A patch that mixes oily side chains with closely spaced opposite charges poses an awkward problem: a binder must cover the former without stranding the latter away from water or a partner. Such a patch lies on our target, a BlaI/MecI/CopY family transcriptional regulator from Dubosiella, and the binder is a nanobody. No experiment stands behind these structures or outcomes; all are computed.

Target sequence: MKILTGREFEVMKVIWDANKSLSAGEIQNKLPDLSIYSVQQVLRKLLKDGFVYIEKSKIQVKALTRFFAPVIKESDYVHSFISPQSSFEIASWLIQETQDKEAIQRIEKLIREKKKEWESLDE

Starting nanobody: QVQLVESGGGSVQAGGSLRLSCAASGSTSSIKTYGWFRQAPGKEREGVAALLIEPGLTYYANSVKGRFTVSLDNAKNTVYLQMNSLKPEDTALYYCAASRRTFVDTLTVSNYAYWGQGTQVTVSA

The two are predicted to dock like this:
Amino acid sequence: MKILTGREFEVMKVIWDANKSLSAGEIQNKLPDLSIYSVQQVLRKLLKDGFVYIEKSKIQVKALTRFFAPVIKESDYVHSFISPQSSFEIASWLIQETQDKEAIQRIEKLIREKKKEWESLDE
Amino acid sequence: QVQLVESGGGSVQAGGSLRLSCAASGSTSSIKTYGWFRQAPGKEREGVAALLIEPGLTYYANSVKGRFTVSLDNAKNTVYLQMNSLKPEDTALYYCAASRRTFVDTLTVSNYAYWGQGTQVTVSA
């Protein structure tokens, strides 16, 4: 998987943090140090490299406006570069620091499913 | 552990159609990506089509765009490759592959951890 440049990562981070697809203008509003032209160039490259896709298009202000969504999740990107040991350390930190009871319940379910899988292998 | 079993291969004349199936079993709920690959004699295995379950995107090699369609029946854990307008150059051993990860380079062999044994497709002139 290609490594994102600093500007590409900044754009992707805005997109990953959003709960919806974003236009270039909406992305630029979150990155005031970049011009709209720079954001559009970064988006063109991210689209070519397969990190984003155009989820929808609509006419806004008498022009076609494209809305971009991520192809992969941030977790998929990070996971491709992080060692198993680092992944364990991050998971441990998350468990120790989270205040989200629902997240802990989801993790507990994954652990139970994994133990069940190992039980069938140890036969 | 994920097991993949392909079926639906066979012989067909050029211009014909075939539908390949890939039944996935085992820990299938963790699969995020399915791919179809093919290998002709004397050539390297190449990506044909891929499906990212979330967000539901499909990808195709340029040589098959418009002729092949990948789809998933999630209830049956079965991936299909509908192959239309077949050409002799489509002759190959076709493999189903799966990954528990999602990638931007979806047609790259090394991204897939689970593989079927393959099903032969032969297209005669």

Numbering runs sequentially along each chain, with no antibody scheme. Initially, the binder's Lys32 (CDR1) and Glu54 (CDR2) form salt bridges with the target's Asp76 and Lys73, respectively. CDR2 also lies against the target's Tyr53 and Val71, while CDR3 covers its Gly50, Phe51, Ile72 and His79. Each variant is built on the reference, the best design so far, and compared with it. All mutations are in the binder.

Does V104I, in CDR3, favour binding or disfavour it? It favours it, as predicted here. Isoleucine occupies the same patch as valine, against the target's Gly50, Phe51 and Ile72, and the binder's Pro55 gains contact with target Val71. The extra methylene plausibly fills this nonpolar spot better while keeping a compact, branched shape. This variant becomes the reference.

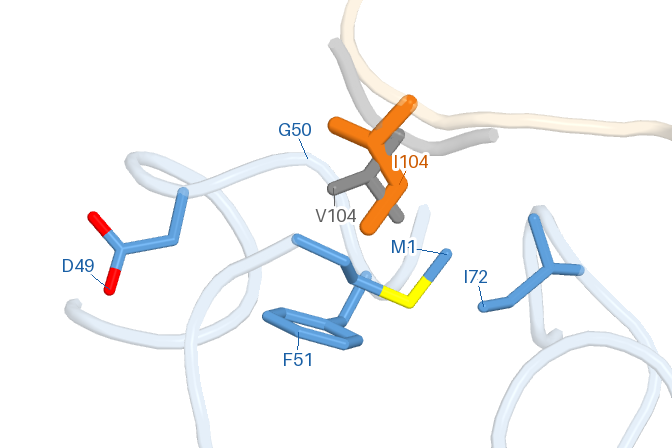
V104I near the target's Gly50, Phe51 and Ile72, with the old side chain gray, the new one orange and target residues blue. These views use one predicted model apiece and draw its polar contacts as dashes; some don't hold up in repeat predictions, and the text doesn't count them.

How do L57Y and Y59M in CDR2, with T102F in CDR3, rate: helpful, harmful or neutral? Very harmful, by prediction. In the reference, Leu57 rests on the target's Tyr53 and Val71, Tyr59 grazes Val71, and Thr102 meets Ile72. The variant has no reliable modelled pose, so its contacts are unknown and no single mutation can be blamed. None is kept.

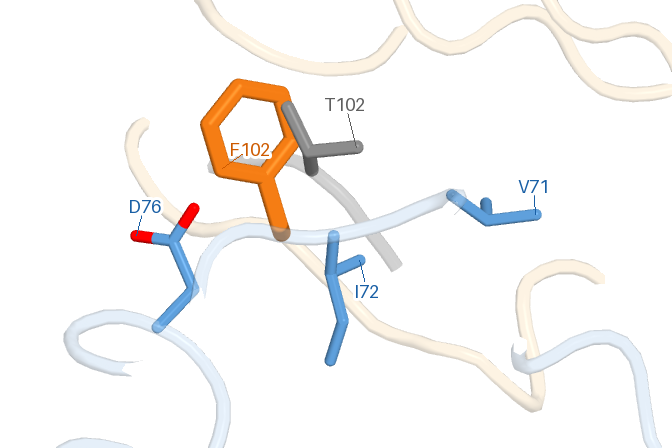
T102F beside the target's Val71, Ile72 and Asp76.

At a best estimate, does F103Y, in CDR3, strengthen, weaken or preserve binding? It weakens it greatly, by this estimate. Phe103 only brushes the target's Met1 and Ile72; tyrosine brushes Met1 alone. The binder's Ile104 picks up Met1, while its Pro55 loses Val71. These small shifts hardly explain the loss, though a hydroxyl may be costly in nonpolar surroundings. Phe103 stays.

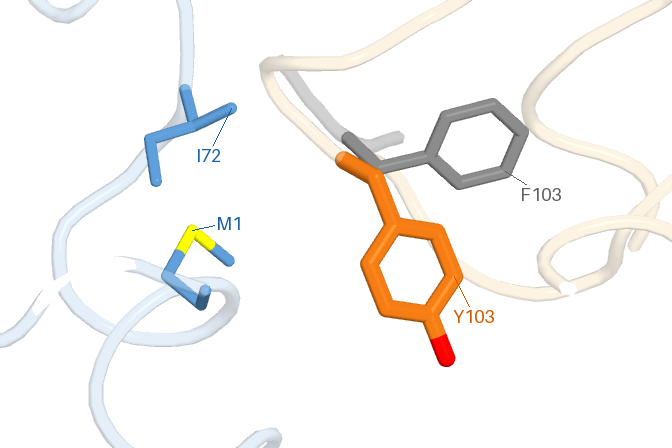
F103Y with the target's Met1 and Ile72.

Is L52M, in CDR2, bad news for binding? Yes, predicted binding suffers. Leucine scarcely reaches the target's Val71, whereas methionine settles against it. The binder also gains contacts from Lys32 to target Lys73 and from Arg101 to target Asp76, and its Thr102 hydrogen-bonds to the Lys73 backbone, although Pro55 loses Val71. The added contacts do not account for the decline, and Leu52 stays.

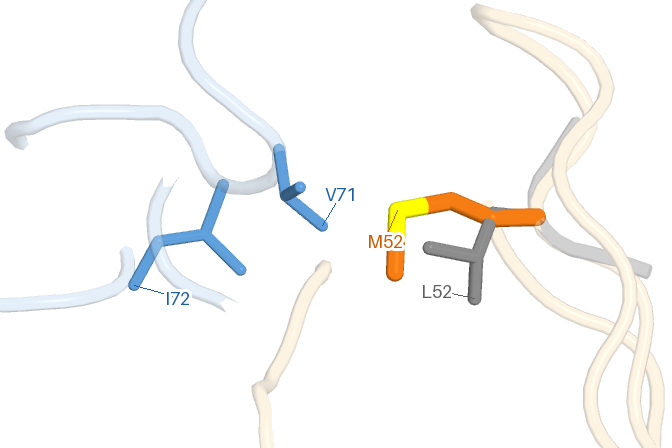
L52M next to the target's Val71 and Ile72.

Are E54T in CDR2 and I104W in CDR3 likely to hurt the interaction? Yes, they are predicted to hurt it badly, and no dependable pose emerges. Threonine cannot reproduce the salt bridge from Glu54 to the target's Lys73, and tryptophan may be too large for the place Ile104 holds against target Gly50, Phe51 and Ile72. Either could be responsible; both are dropped.

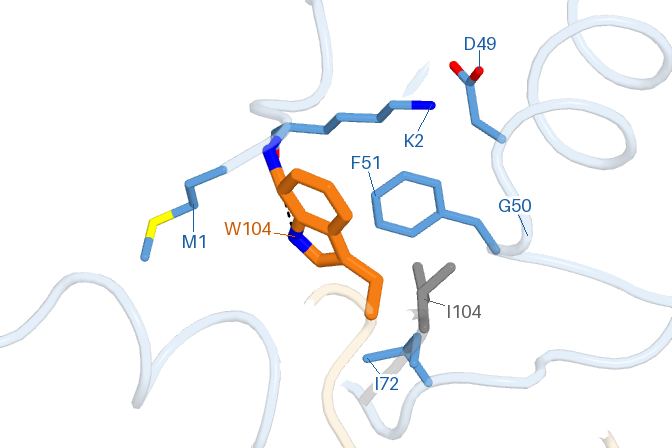
I104W among target residues including Gly50, Phe51 and Ile72.

Is K32D in CDR1, together with T102S in CDR3, an upgrade? Yes, a predicted upgrade. Reversing the charge at position 32 switches its salt bridge from the target's Asp76 to Lys73, though the new aspartate sits near the like-charged Asp76. The binder's Glu54 loses its own bridge to Lys73, and Pro55 loses Val71. Ser102 gives up threonine's contact with target Ile72 but hydrogen-bonds through its backbone to Asp76. The new polar arrangement seems to outweigh the losses, although the credit cannot be divided. Both mutations enter the reference.

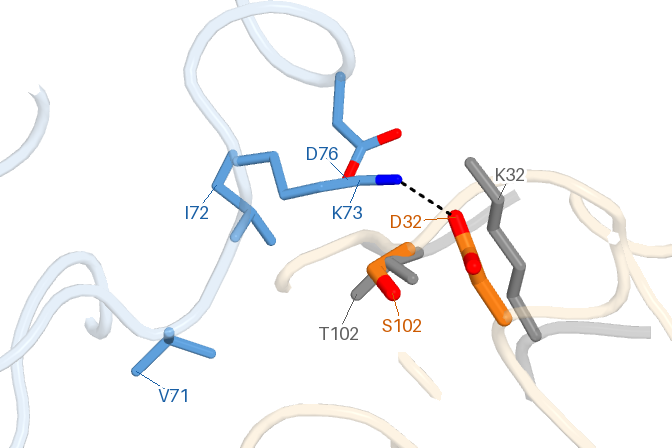
T102S and K32D with the target's Val71, Ile72, Lys73 and Asp76.

Do S29V in CDR1, plus R101F and S102R in CDR3, favour binding or disfavour it? The prediction favours them. Position 29 has no lasting target contact before or after. Phe101 lies against the target's His79, as arginine did. Arg102 keeps the backbone hydrogen bond to target Asp76, adds one to the backbone of Val71, and stretches along Ile72, Lys73 and Asp76, despite sharing the charge of Lys73. The binder's Ile104 also reaches target Met1. Arginine's long stem and polar tip seem suited to this mixed surface, but the gain belongs to the trio, which is carried forward.

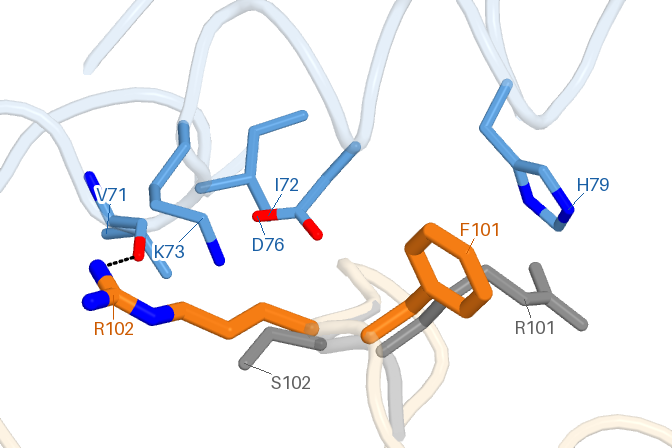
S102R and R101F with the target's Val71, Ile72, Lys73, Asp76 and His79.

How does D32E, in CDR1, rate: helpful, harmful or neutral? About neutral, in the prediction. Glutamate preserves the salt bridge to the target's Lys73 and no longer sits close to its Asp76. Relieving that repulsion brings no clear benefit, suggesting that either acid serves here. The reference keeps Asp32.

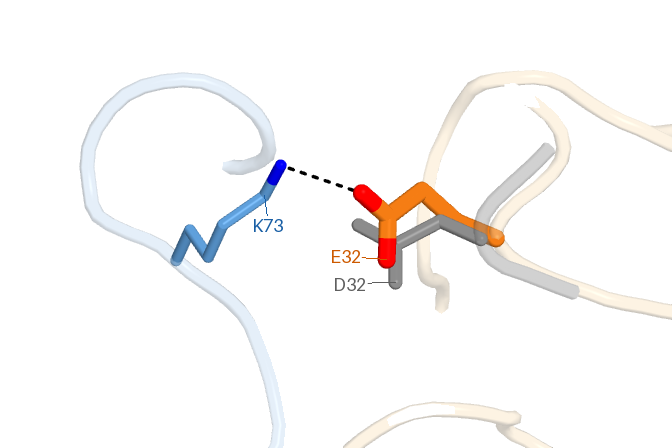
D32E beside the target's Lys73.

Would P55R in CDR2 and R102E in CDR3 be expected to strengthen, weaken or preserve binding? They weaken it sharply, by this estimate, leaving no trustworthy pose. Pro55 had rested on the target's Tyr53, and replacing it may loosen the loop. Glu102 might suit target Lys73, but it would bring negative charge near Asp76 and lack arginine's hydrogen-bond donors. The two effects cannot be separated, and neither mutation is kept.

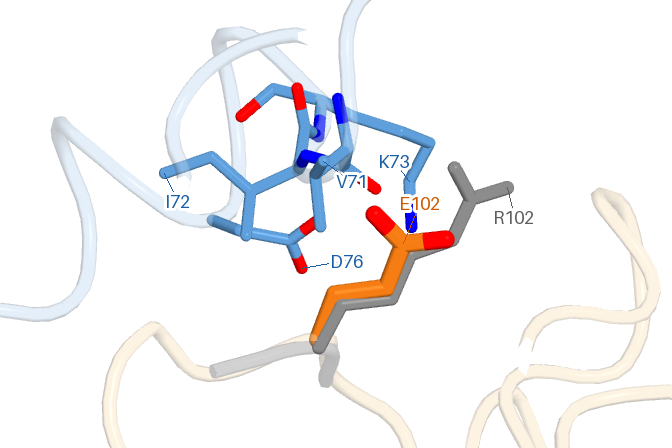
R102E with the target's Val71, Ile72, Lys73 and Asp76, the variant laid onto the earlier design's pose.

Is R102Y, in CDR3, bad news for binding? Yes, predicted binding suffers severely, and the variant cannot be placed with confidence. This lone mutation shows how much depends on position 102. A rigid ring probably cannot follow arginine's path along the target's Ile72, Lys73 and Asp76 while also bonding to the Val71 backbone. Arg102 stays.

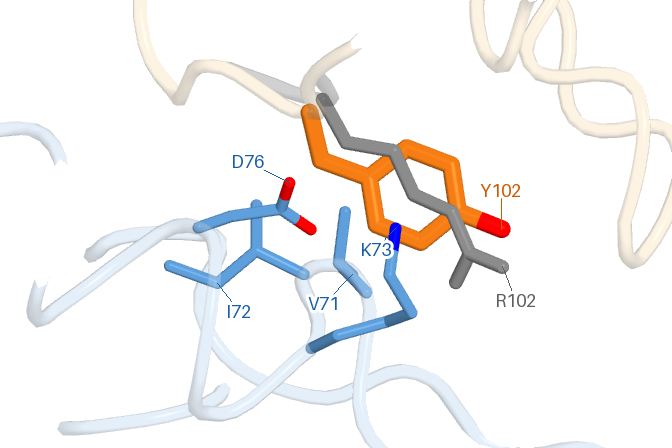
R102Y overlaid on the earlier design's pose, with the target's Val71, Ile72, Lys73 and Asp76.

Are D32S, L57F and I104A, one in each CDR, likely to hurt the interaction? Yes, the predicted harm is large. Ser32 loses the salt bridge to the target's Lys73 and finds no stable replacement. Phe57 retains leucine's contacts with target Tyr53 and Val71. Ala104 reaches only Phe51, abandoning Met1, Gly50 and Ile72. The binder's Arg102 also slips off Ile72 and Lys73, while Phe103 gains Met1. The lost bridge and thinner packing are plausible causes, though neither is isolated. The reference stands.

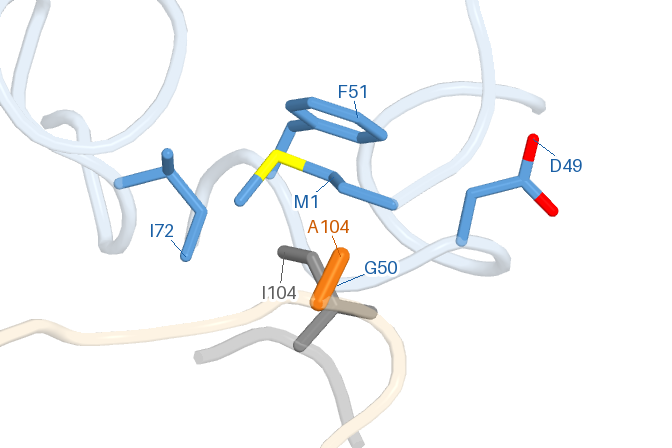
I104A near the target's Met1, Gly50, Phe51 and Ile72.

Is L52W, in CDR2, an upgrade? No, a large predicted downgrade. Where leucine just skims the target's Val71, tryptophan presses on both Val71 and Ile72, and the binder's Leu57 loses Val71. As with methionine, closer contact here comes with a neighbour losing its hold on Val71, so a longer side chain may disturb how CDR2 sits. Leu52 remains.

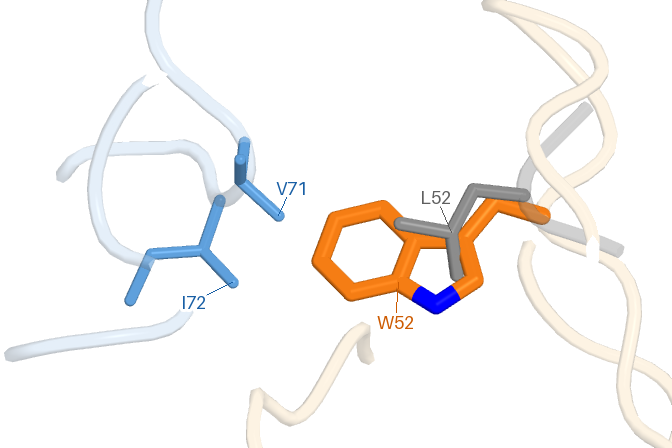
L52W with the target's Val71 and Ile72.

Does R102H, in CDR3, favour binding or disfavour it? It strongly disfavours it, as modelled. Histidine keeps the hydrogen bonds to the target's Val71 backbone and Asp76, and still touches Ile72, but no longer lies along Lys73 and Asp76. Those bonds alone appear insufficient. Arginine's reach, and perhaps its charge near Asp76, may be what both histidine and tyrosine lack. Arg102 is retained.

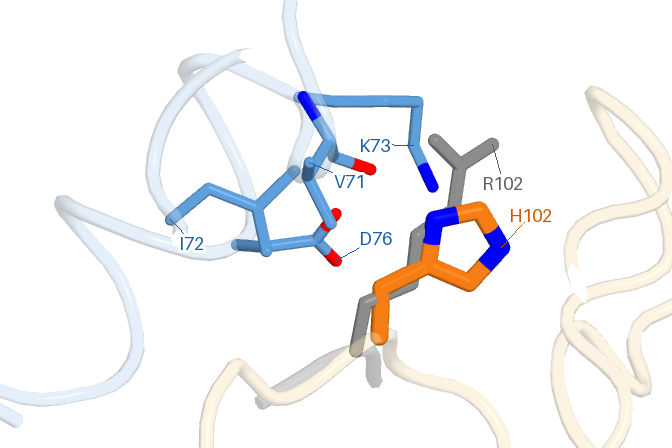
R102H beside the target's Val71, Ile72, Lys73 and Asp76.

How does F101W, in CDR3, rate: helpful, harmful or neutral? It is predicted to be roughly neutral. Phenylalanine touches the target's His79; tryptophan also hydrogen-bonds to it and spreads onto Ser75 and Asp76. There seems to be room for a bigger ring, but the broader contact earns no clear advantage. Phe101 stays.

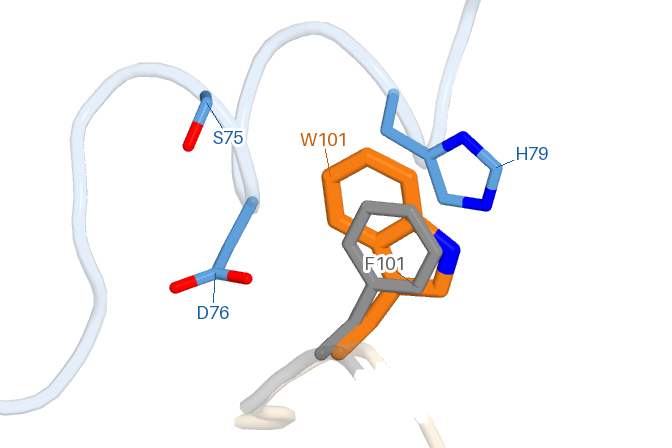
F101W with the target's Ser75, Asp76 and His79.

Would L57K in CDR2, with F101I and F103Y in CDR3, be expected to strengthen, weaken or preserve binding? They weaken it greatly, by this estimate, and yield no credible pose. Lys57 puts a charge where leucine covered the target's Tyr53 and Val71, and Ile101 removes the ring that met target His79. F103Y, beside target Met1 and Ile72, was already very costly alone on an earlier reference, so the other two cannot be judged. All are discarded.

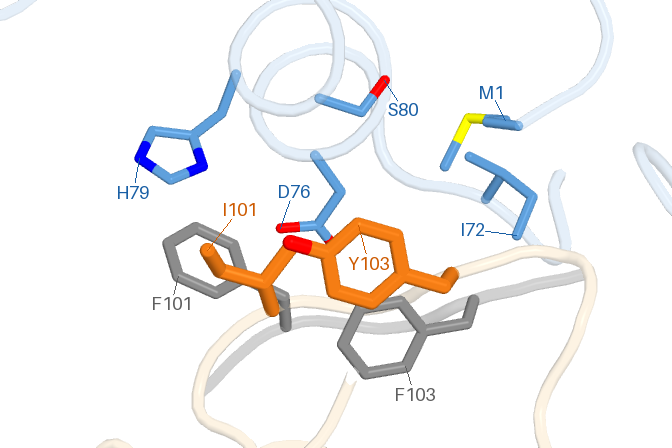
F101I and F103Y near target residues including Met1, Ile72, Asp76 and His79.

The best design overall is therefore the reference carrying S29V, K32D, R101F, T102R (by way of serine) and V104I. It is predicted to bind far better than the start, with a confidently modelled interface that also includes a hydrogen bond from framework Gln1 to the target's Glu117.

Final nanobody: QVQLVESGGGSVQAGGSLRLSCAASGSTVSIDTYGWFRQAPGKEREGVAALLIEPGLTYYANSVKGRFTVSLDNAKNTVYLQMNSLKPEDTALYYCAASRFRFIDTLTVSNYAYWGQGTQVTVSA

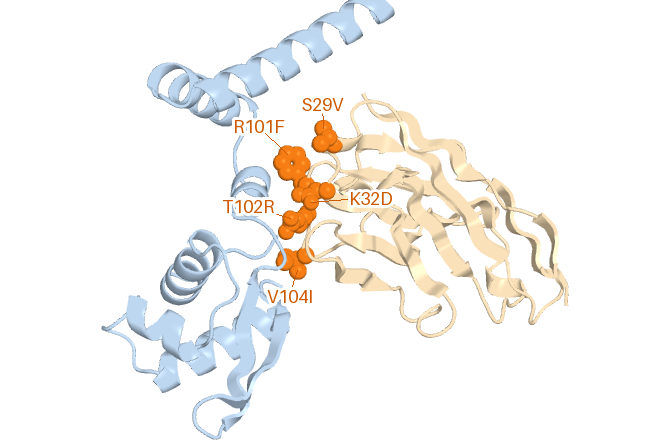
The whole final complex, with the target pale blue, the binder pale orange and side chains that differ from the start as orange spheres.

For this target, the predictions favour arginine at binder position 102, spanning the target's Val71 to Asp76 region, and isoleucine at 104, covering its Met1, Gly50, Phe51 and Ile72. Position 32 takes either acid opposite target Lys73, and 101 takes phenylalanine or tryptophan against target His79. The binder's Pro55 and Leu57 supply nonpolar cover for target Tyr53, with Leu57 also on Val71, though neither is varied alone. The predictions argue against methionine or tryptophan at 52, tyrosine at 103, and histidine or tyrosine at 102. Alanine or tryptophan at 104 and glutamate at 102 are also suspect, but appear only alongside other mutations.